Client: The target is LWR-salt protein, with this sequence: MPTDAPEDAPTTTDGGDDGGPDRRSAAYVFRVTLRLDPSAAEVSPDRFETTVRAPAPEPGTDGWLLFRDRLWRGELGDPERFHPVVRELLGLGDAPGIAVVDVDFRELRTDESYLRSLRTAIESDPSPFAATDADTVLHQYLGSSIHVRD

The starting minibinder is: MNIRIIDDKEKGIVIIIVNMRKGDGSGHIVKVVFKVLKTPEGRQTLINVLKVLSREVPDAKELLEMLEAAN

This is the structural model for those sequences.
Amino acid sequence: MPTDAPEDAPTTTDGGDDGGPDRRSAAYVFRVTLRLDPSAAEVSPDRFETTVRAPAPEPGTDGWLLFRDRLWRGELGDPERFHPVVRELLGLGDAPGIAVVDVDFRELRTDESYLRSLRTAIESDPSPFAATDADTVLHQYLGSSIHVRD
Amino acid sequence: MNIRIIDDKEKGIVIIIVNMRKGDGSGHIVKVVFKVLKTPEGRQTLINVLKVLSREVPDAKELLEMLEAAN
């Protein structure tokens, strides 16, 4: 059954790793804190933490350099400038009464196939980077924050 | 998901108390209380909040679907 396409998976059961298929797309995973302050309702608690996944593009295609552009040693270099990206990923648009108040990078969640492609792309054209060895490059930006699914 | 609805006629609000699973796979349950004005604006506000949360929180999607089916 080809129901493992990442965009149409209706049941990622609990978002955890249960040893299931390793065909899910790679993604940059962030912990996001939202504050709820709507005008016609009161919500308690008014802070909500959630996990946001930014799909990791195929290496060599548009946007694949997110790690270089936004991260350093496993942390967002400028978290506040990343808030608009998070709003878009959450589909918040300009919805009133919901604010992003904190974003922390957690990990690149990936399989072996994507990671191999990523290393190959880095070493095939290292010109965007200060180092030529893929593992050195990845460590500079992601630190030890790479989670490889079994 | 456990939902309790209280109609506070004196304050003109509806209080919705719901236990929601956190959307991070932890399995933790948080008690969430919505105090919503009994106006079209209050209802739309609740819907908008739930629409945003439902992308990552299954219990919020379930609640949104229940609210839309009831009204």

Consultant: All the structures, and every gain, loss or lack of change, are computed estimates rather than measurements.

Client: What happens with V36A and E41Q in the binder?

Consultant: Predicted binding is about the same, so the start remains the working design. Binder Val36, on strand 3, rests against target Ala41, while binder Glu41, on helix 1, hydrogen-bonds to target Ser39 and touches Ala40. Their replacements only graze the target, suggesting that these contacts contribute little here.

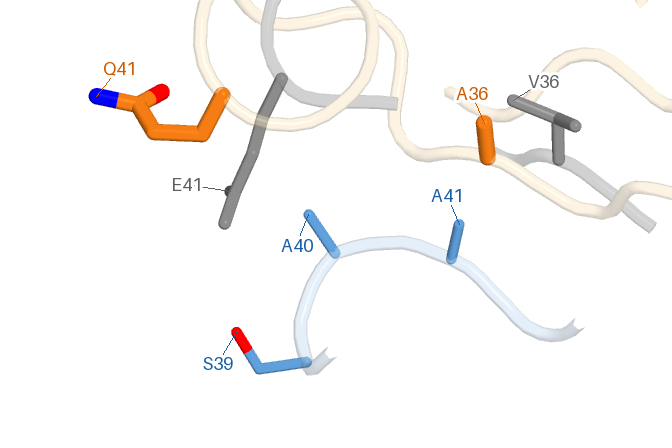
V36A and E41Q near target Ser39, Ala40 and Ala41, with old side chains gray, new ones orange and target residues blue. In every panel, a dashed line is a polar contact in that particular model; the text goes by what most predictions agree on, which may be fewer bonds.

Client: What about V33L with K35V?

Consultant: Predicted binding is far weaker. Binder Val33 and Lys35 pair strand 3 with target Ser44 and Glu42 through backbone hydrogen bonds, and the variant has no reliable bound position. The new side chains may disturb that pairing, but neither can be singled out.

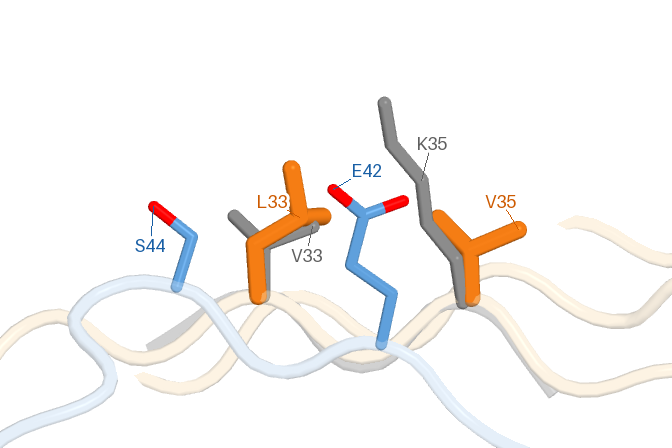
V33L and K35V, overlaid on the earlier design's pose, with target Glu42 and Ser44.

Client: And V49D?

Consultant: It is expected to hurt badly. Binder Val49, on helix 1, lies against target Ile98, and with aspartate the docking becomes uncertain. Burying a charge on this nonpolar patch probably costs too much, since it must give up its surrounding water.

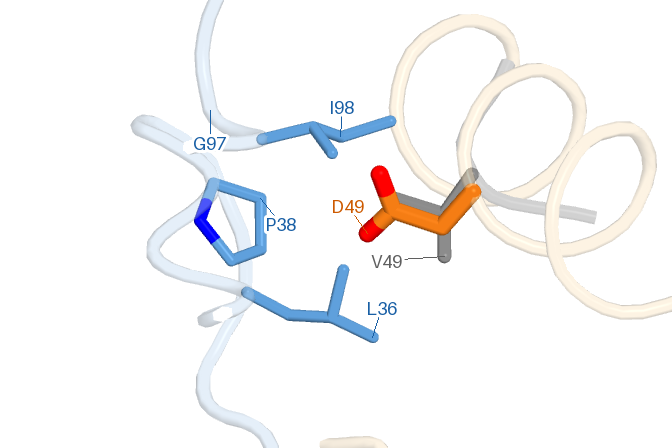
V49D with target Leu36, Pro38, Gly97 and Ile98.

Client: How does K35Q fare?

Consultant: It performs about equally in silico. Binder Gln35 keeps the backbone hydrogen bond that lysine makes with target Glu42. That bond uses no side-chain atoms, and the positive charge appears dispensable.

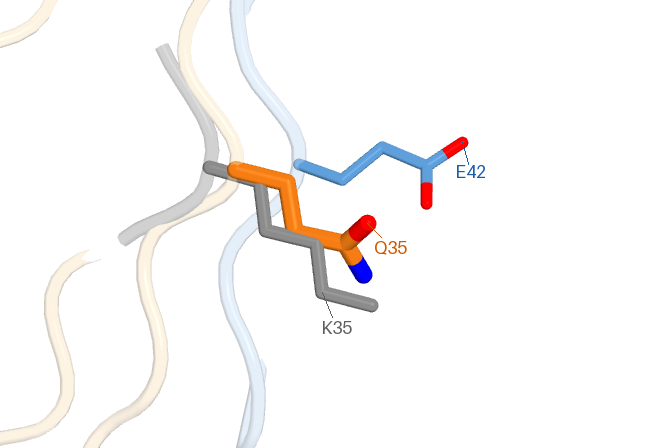
K35Q beside target Glu42.

Client: What does V52G do?

Consultant: It underperforms in silico. Binder Val52, on helix 1, contacts target Leu92, whereas the variant cannot be placed with confidence. Glycine removes a nonpolar side chain and tends to loosen helices, and either effect could matter.

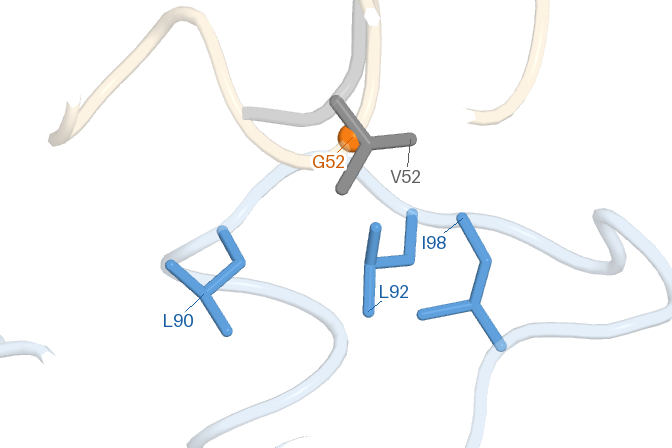
V52G with target Leu90, Leu92 and Ile98.

Client: And M1P?

Consultant: Predicted binding is essentially unchanged. Neither residue at this terminal loop position holds a steady target contact. Elsewhere, binder Met20 meets target Phe48 and binder Asn48 meets target Ala95, without evident benefit.

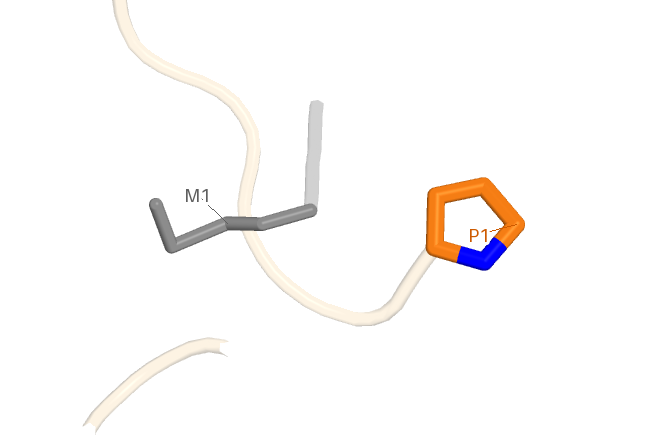
M1P, with no target residue close enough to draw.

Client: What about K35Q together with L37Y?

Consultant: The pair is expected to hurt. Binder Leu37, on strand 3, both touches target Ala40 and shares a backbone hydrogen bond with it. The variant's placement is unreliable, including the pairing with target Glu42. Since K35Q alone is neutral, the likelier cause is tyrosine, perhaps through its bulk.

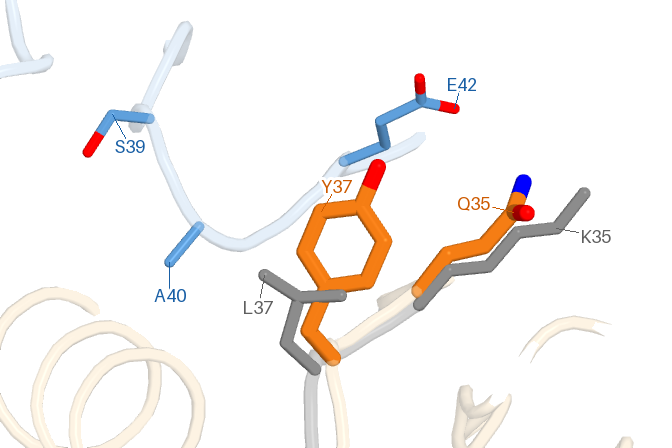
K35Q and L37Y with target Ser39, Ala40 and Glu42.

Client: How about K35L and E41L?

Consultant: Predicted binding is weaker. The original residues bond to target Glu42 and Ser39 respectively, but no dependable arrangement emerges for the two leucines. The contacts cannot tell us which mutation is responsible.

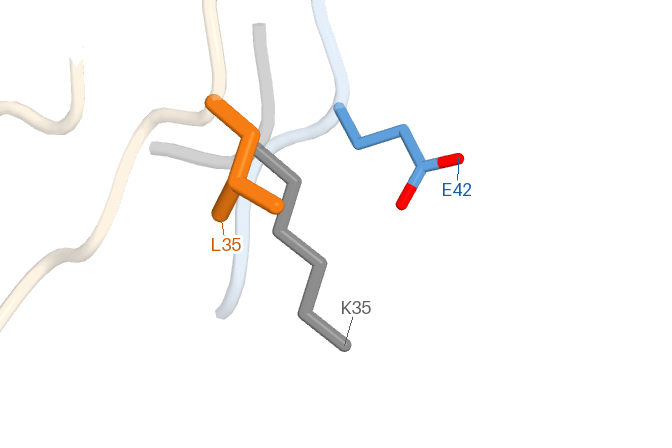
K35L beside target Glu42.

Client: And L37Y with E41P?

Consultant: This variant underperforms in silico. Binder Leu37 and Glu41 both touch target Ala40, and where their replacements sit is uncertain. Proline can disturb a helix, though tyrosine at 37 is already suspect.

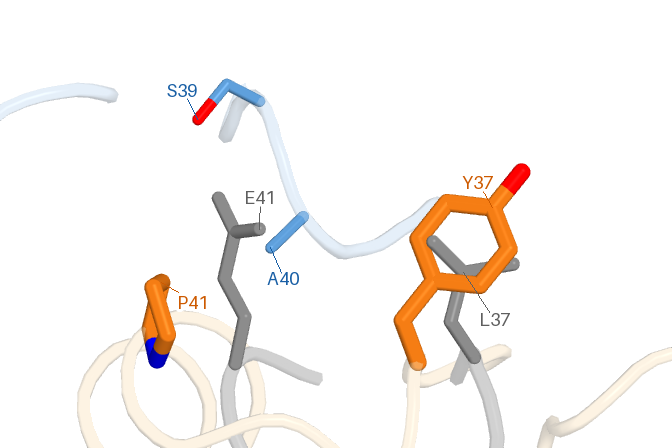
L37Y and E41P with target Ser39 and Ala40.

Client: What comes of F34K and R55K?

Consultant: They are expected to hurt severely. Binder Phe34, on strand 3, covers target Val43, and binder Arg55, on helix 1, leans on target Leu90. The variant has no trustworthy docking. Trading an aromatic ring for a charge is the more drastic change, but its effect is not isolated.

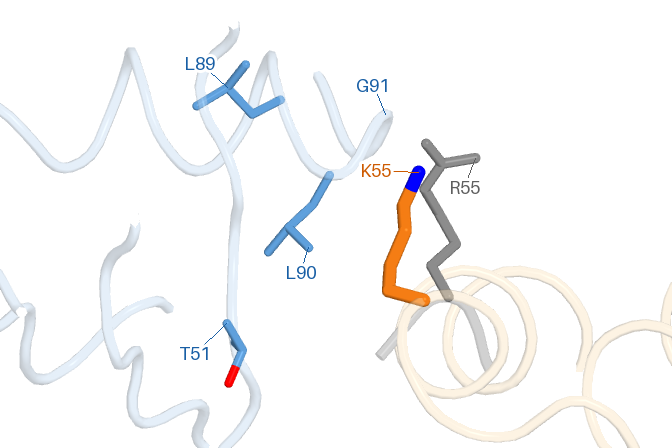
R55K with target Thr51, Leu89, Leu90 and Gly91.

Client: What about V36I and R55I?

Consultant: There is little predicted difference. Binder Ile36 only brushes target Ala40 and Ala41, while binder Ile55 retains arginine's contact with target Leu90. That contact apparently needs no charge.

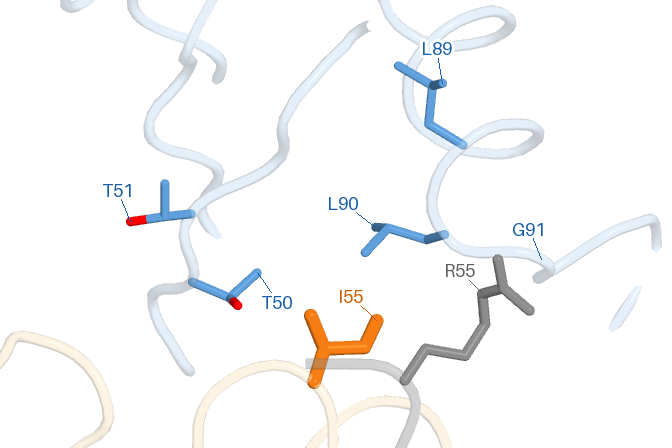
R55I with target Thr50, Thr51, Leu89, Leu90 and Gly91.

Client: How does V49I fare?

Consultant: It outperforms the start in silico and becomes the working design. Where valine contacts target Ile98, binder Ile49 lightly touches target Leu36, Pro38 and Val43. The extra carbon may fill this nonpolar space better, although such light contacts are only a partial explanation.

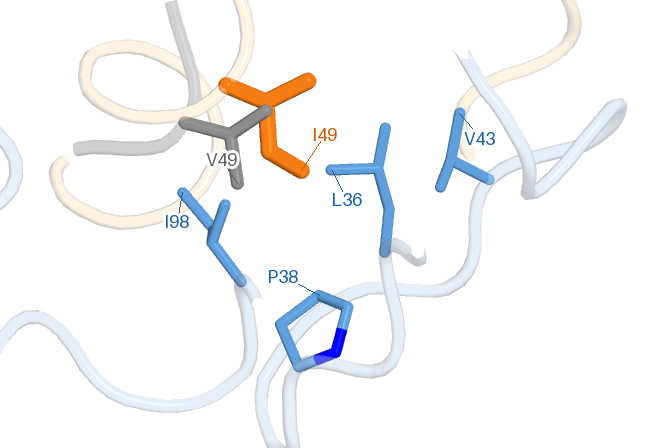
V49I with target Leu36, Pro38, Val43 and Ile98.

Client: On that background, what do R4K and V33I do?

Consultant: Predicted binding holds level, so neither is kept. Binder position 4, on strand 1, has no lasting target contact with either residue. Binder Ile33 preserves the backbone bond to target Ser44 and, like valine, has the beta-branched shape that suits strands.

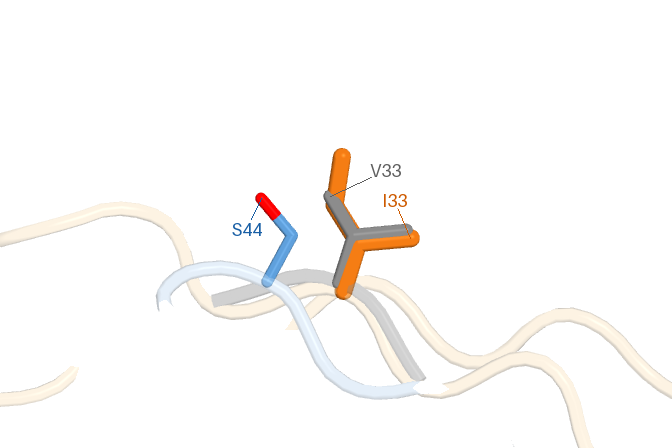
V33I beside target Ser44.

Client: And L37M?

Consultant: It is neutral in silico and is not adopted. Binder Met37 keeps both the backbone bond and the packing with target Ala40, so a flexible chain seems able to stand in for leucine.

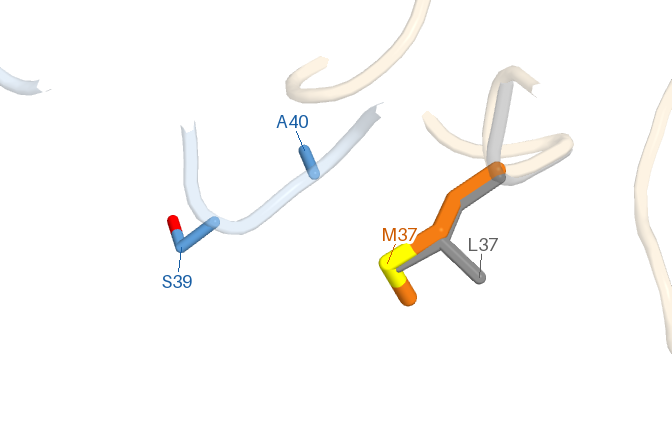
L37M with target Ser39 and Ala40.

Client: What about K31Y and K35Y?

Consultant: Predicted binding is much weaker. On strand 3, binder Tyr31 skims target Ser44 and Pro45 as lysine does, and binder Tyr35 keeps the backbone bond to target Glu42 while adding packing. Binder Val52 also regains contact with target Leu92. These contacts do not explain the loss.

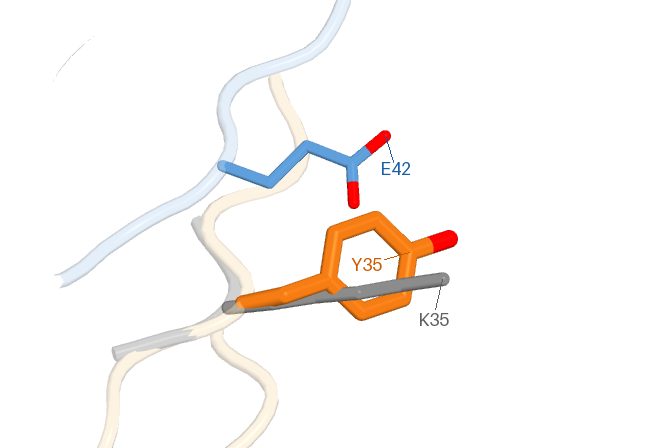
K35Y beside target Glu42.

Client: How do V14I and I49V compare?

Consultant: They underperform the working design in silico. Binder position 14, on strand 2, makes no steady target contact either way. Binder Val49 grazes target Leu36 and Ile98, giving up Pro38 and Val43, while binder Val52 picks up target Leu92. Undoing V49I, which is favorable alone, probably explains the decline.

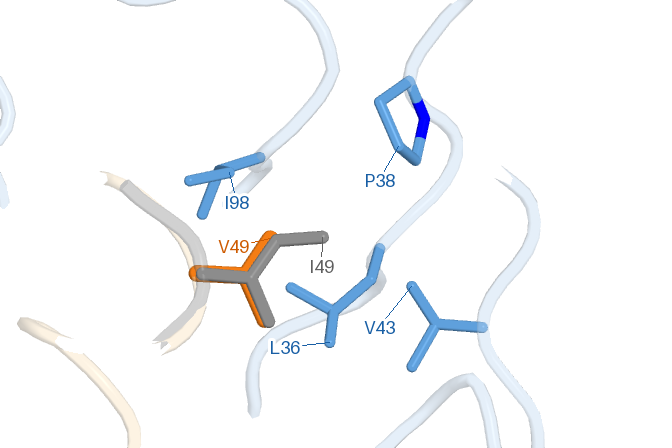
I49V with target Leu36, Pro38, Val43 and Ile98.

Client: And L37K with T45D?

Consultant: The pair is expected to help, and both join the working design. Binder Lys37 keeps leucine's contacts with target Ala40. On helix 1, binder Asp45 retains threonine's contact with target Pro38, adds one with Ala40, and hydrogen-bonds to the backbone of Ser39 and Ala40. A carboxylate suits a loop's exposed backbone NH groups, which may explain the gain, though the mutations are not separated. Binder Ile49 also settles against target Val43, and binder Val52 against target Ile98.

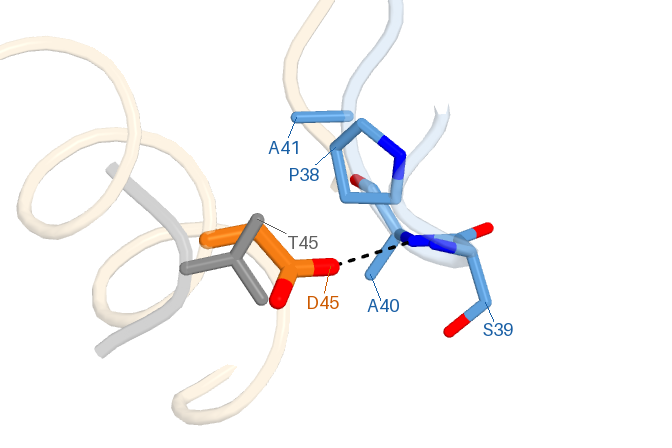
T45D with target Pro38, Ser39, Ala40 and Ala41.

Client: What happens with V36A and K37N?

Consultant: Predicted binding weakens, so neither is kept. Binder Ala36 loses valine's close fit to target Ala41, while binder Asn37 maintains the contacts with target Ala40. Binder Arg55 gains a bond to the backbone of target Leu89, but binder Glu56 leaves target Phe48. V36A is tolerated in the earlier pair, so the cause could be asparagine or the changed background.

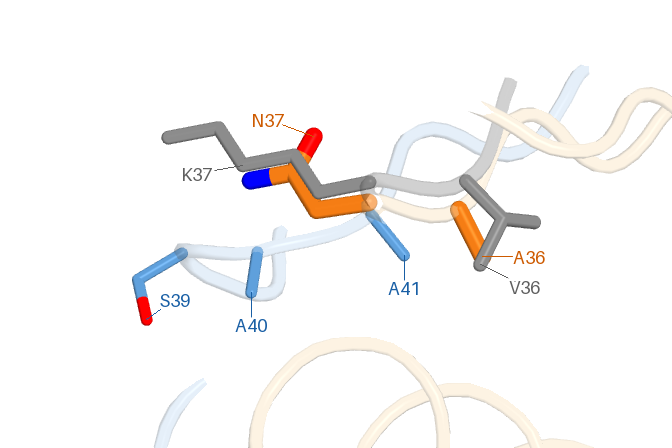
V36A and K37N with target Ser39, Ala40 and Ala41.

Client: What about E41L and V57Y?

Consultant: This variant outperforms the working design in silico and replaces it. Binder Leu41 packs against target Ala40, and binder Tyr57, in a loop, against target Phe48, where the old residues make only glancing contact. Added nonpolar and aromatic packing plausibly helps, but the credit cannot be divided. Binder Asp45 gives up its packing with target Ala40.

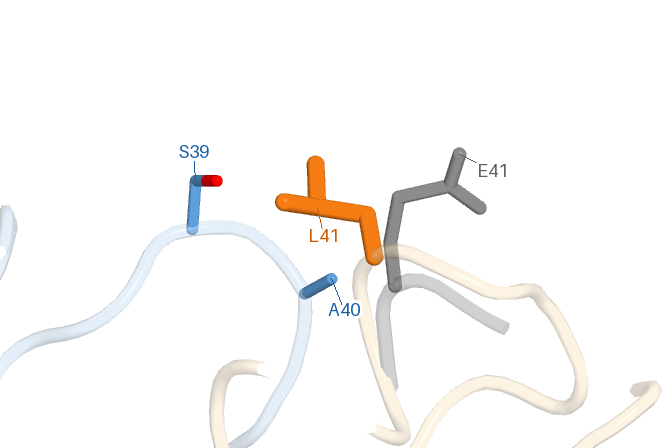
E41L with target Ser39 and Ala40.

Client: Which design comes out best overall?

Consultant: The one carrying L37K, E41L, T45D, V49I and V57Y. Its predicted binding is far stronger than the start's, and its interface is modelled with confidence. Its sequence is: MNIRIIDDKEKGIVIIIVNMRKGDGSGHIVKVVFKVKKTPLGRQDLINILKVLSREYPDAKELLEMLEAAN

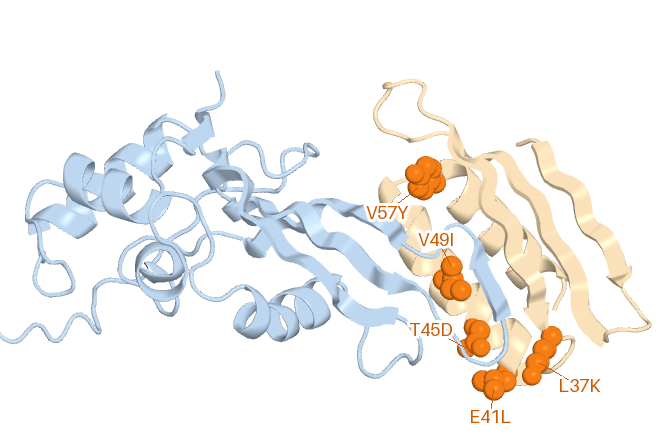
The whole final complex, with the target pale blue, the binder pale orange and side chains that differ from the start as orange spheres.

Client: What does this target want from a binder?

Consultant: The predictions favor a paired strand with a helix packed alongside. Binder positions 33, 35 and 37 make backbone bonds to target Ser44, Glu42 and Ala40. Valine or isoleucine suits 33, lysine or glutamine suits 35, and leucine, methionine or lysine fits at 37. Binder Val30, Phe34 and Val36 supply nonpolar contact with target Pro45, Val43 and Ala41.

On the helix, they favor isoleucine at binder position 49, against target Pro38 and Val43, and a nonpolar side chain such as valine at 52, against target Phe48 and Ile98. Binder Asp45 and Leu41 engage the target loop around Ala40, and binder Tyr57 joins Leu53 and Glu56 around target Phe48, though those three mutations are supported only in pairs. Binder Arg55 and Glu56 add hydrogen bonds to target Thr50 and Thr51.

The predictions argue most directly against aspartate at binder position 49 and glycine at 52. With less certainty, they disfavor tyrosine at 37 and lysine at 34, along with the pairs V33L and K35V, K35L and E41L, and K31Y and K35Y. Even where a strand pairs through its backbone, its side chains appear to matter.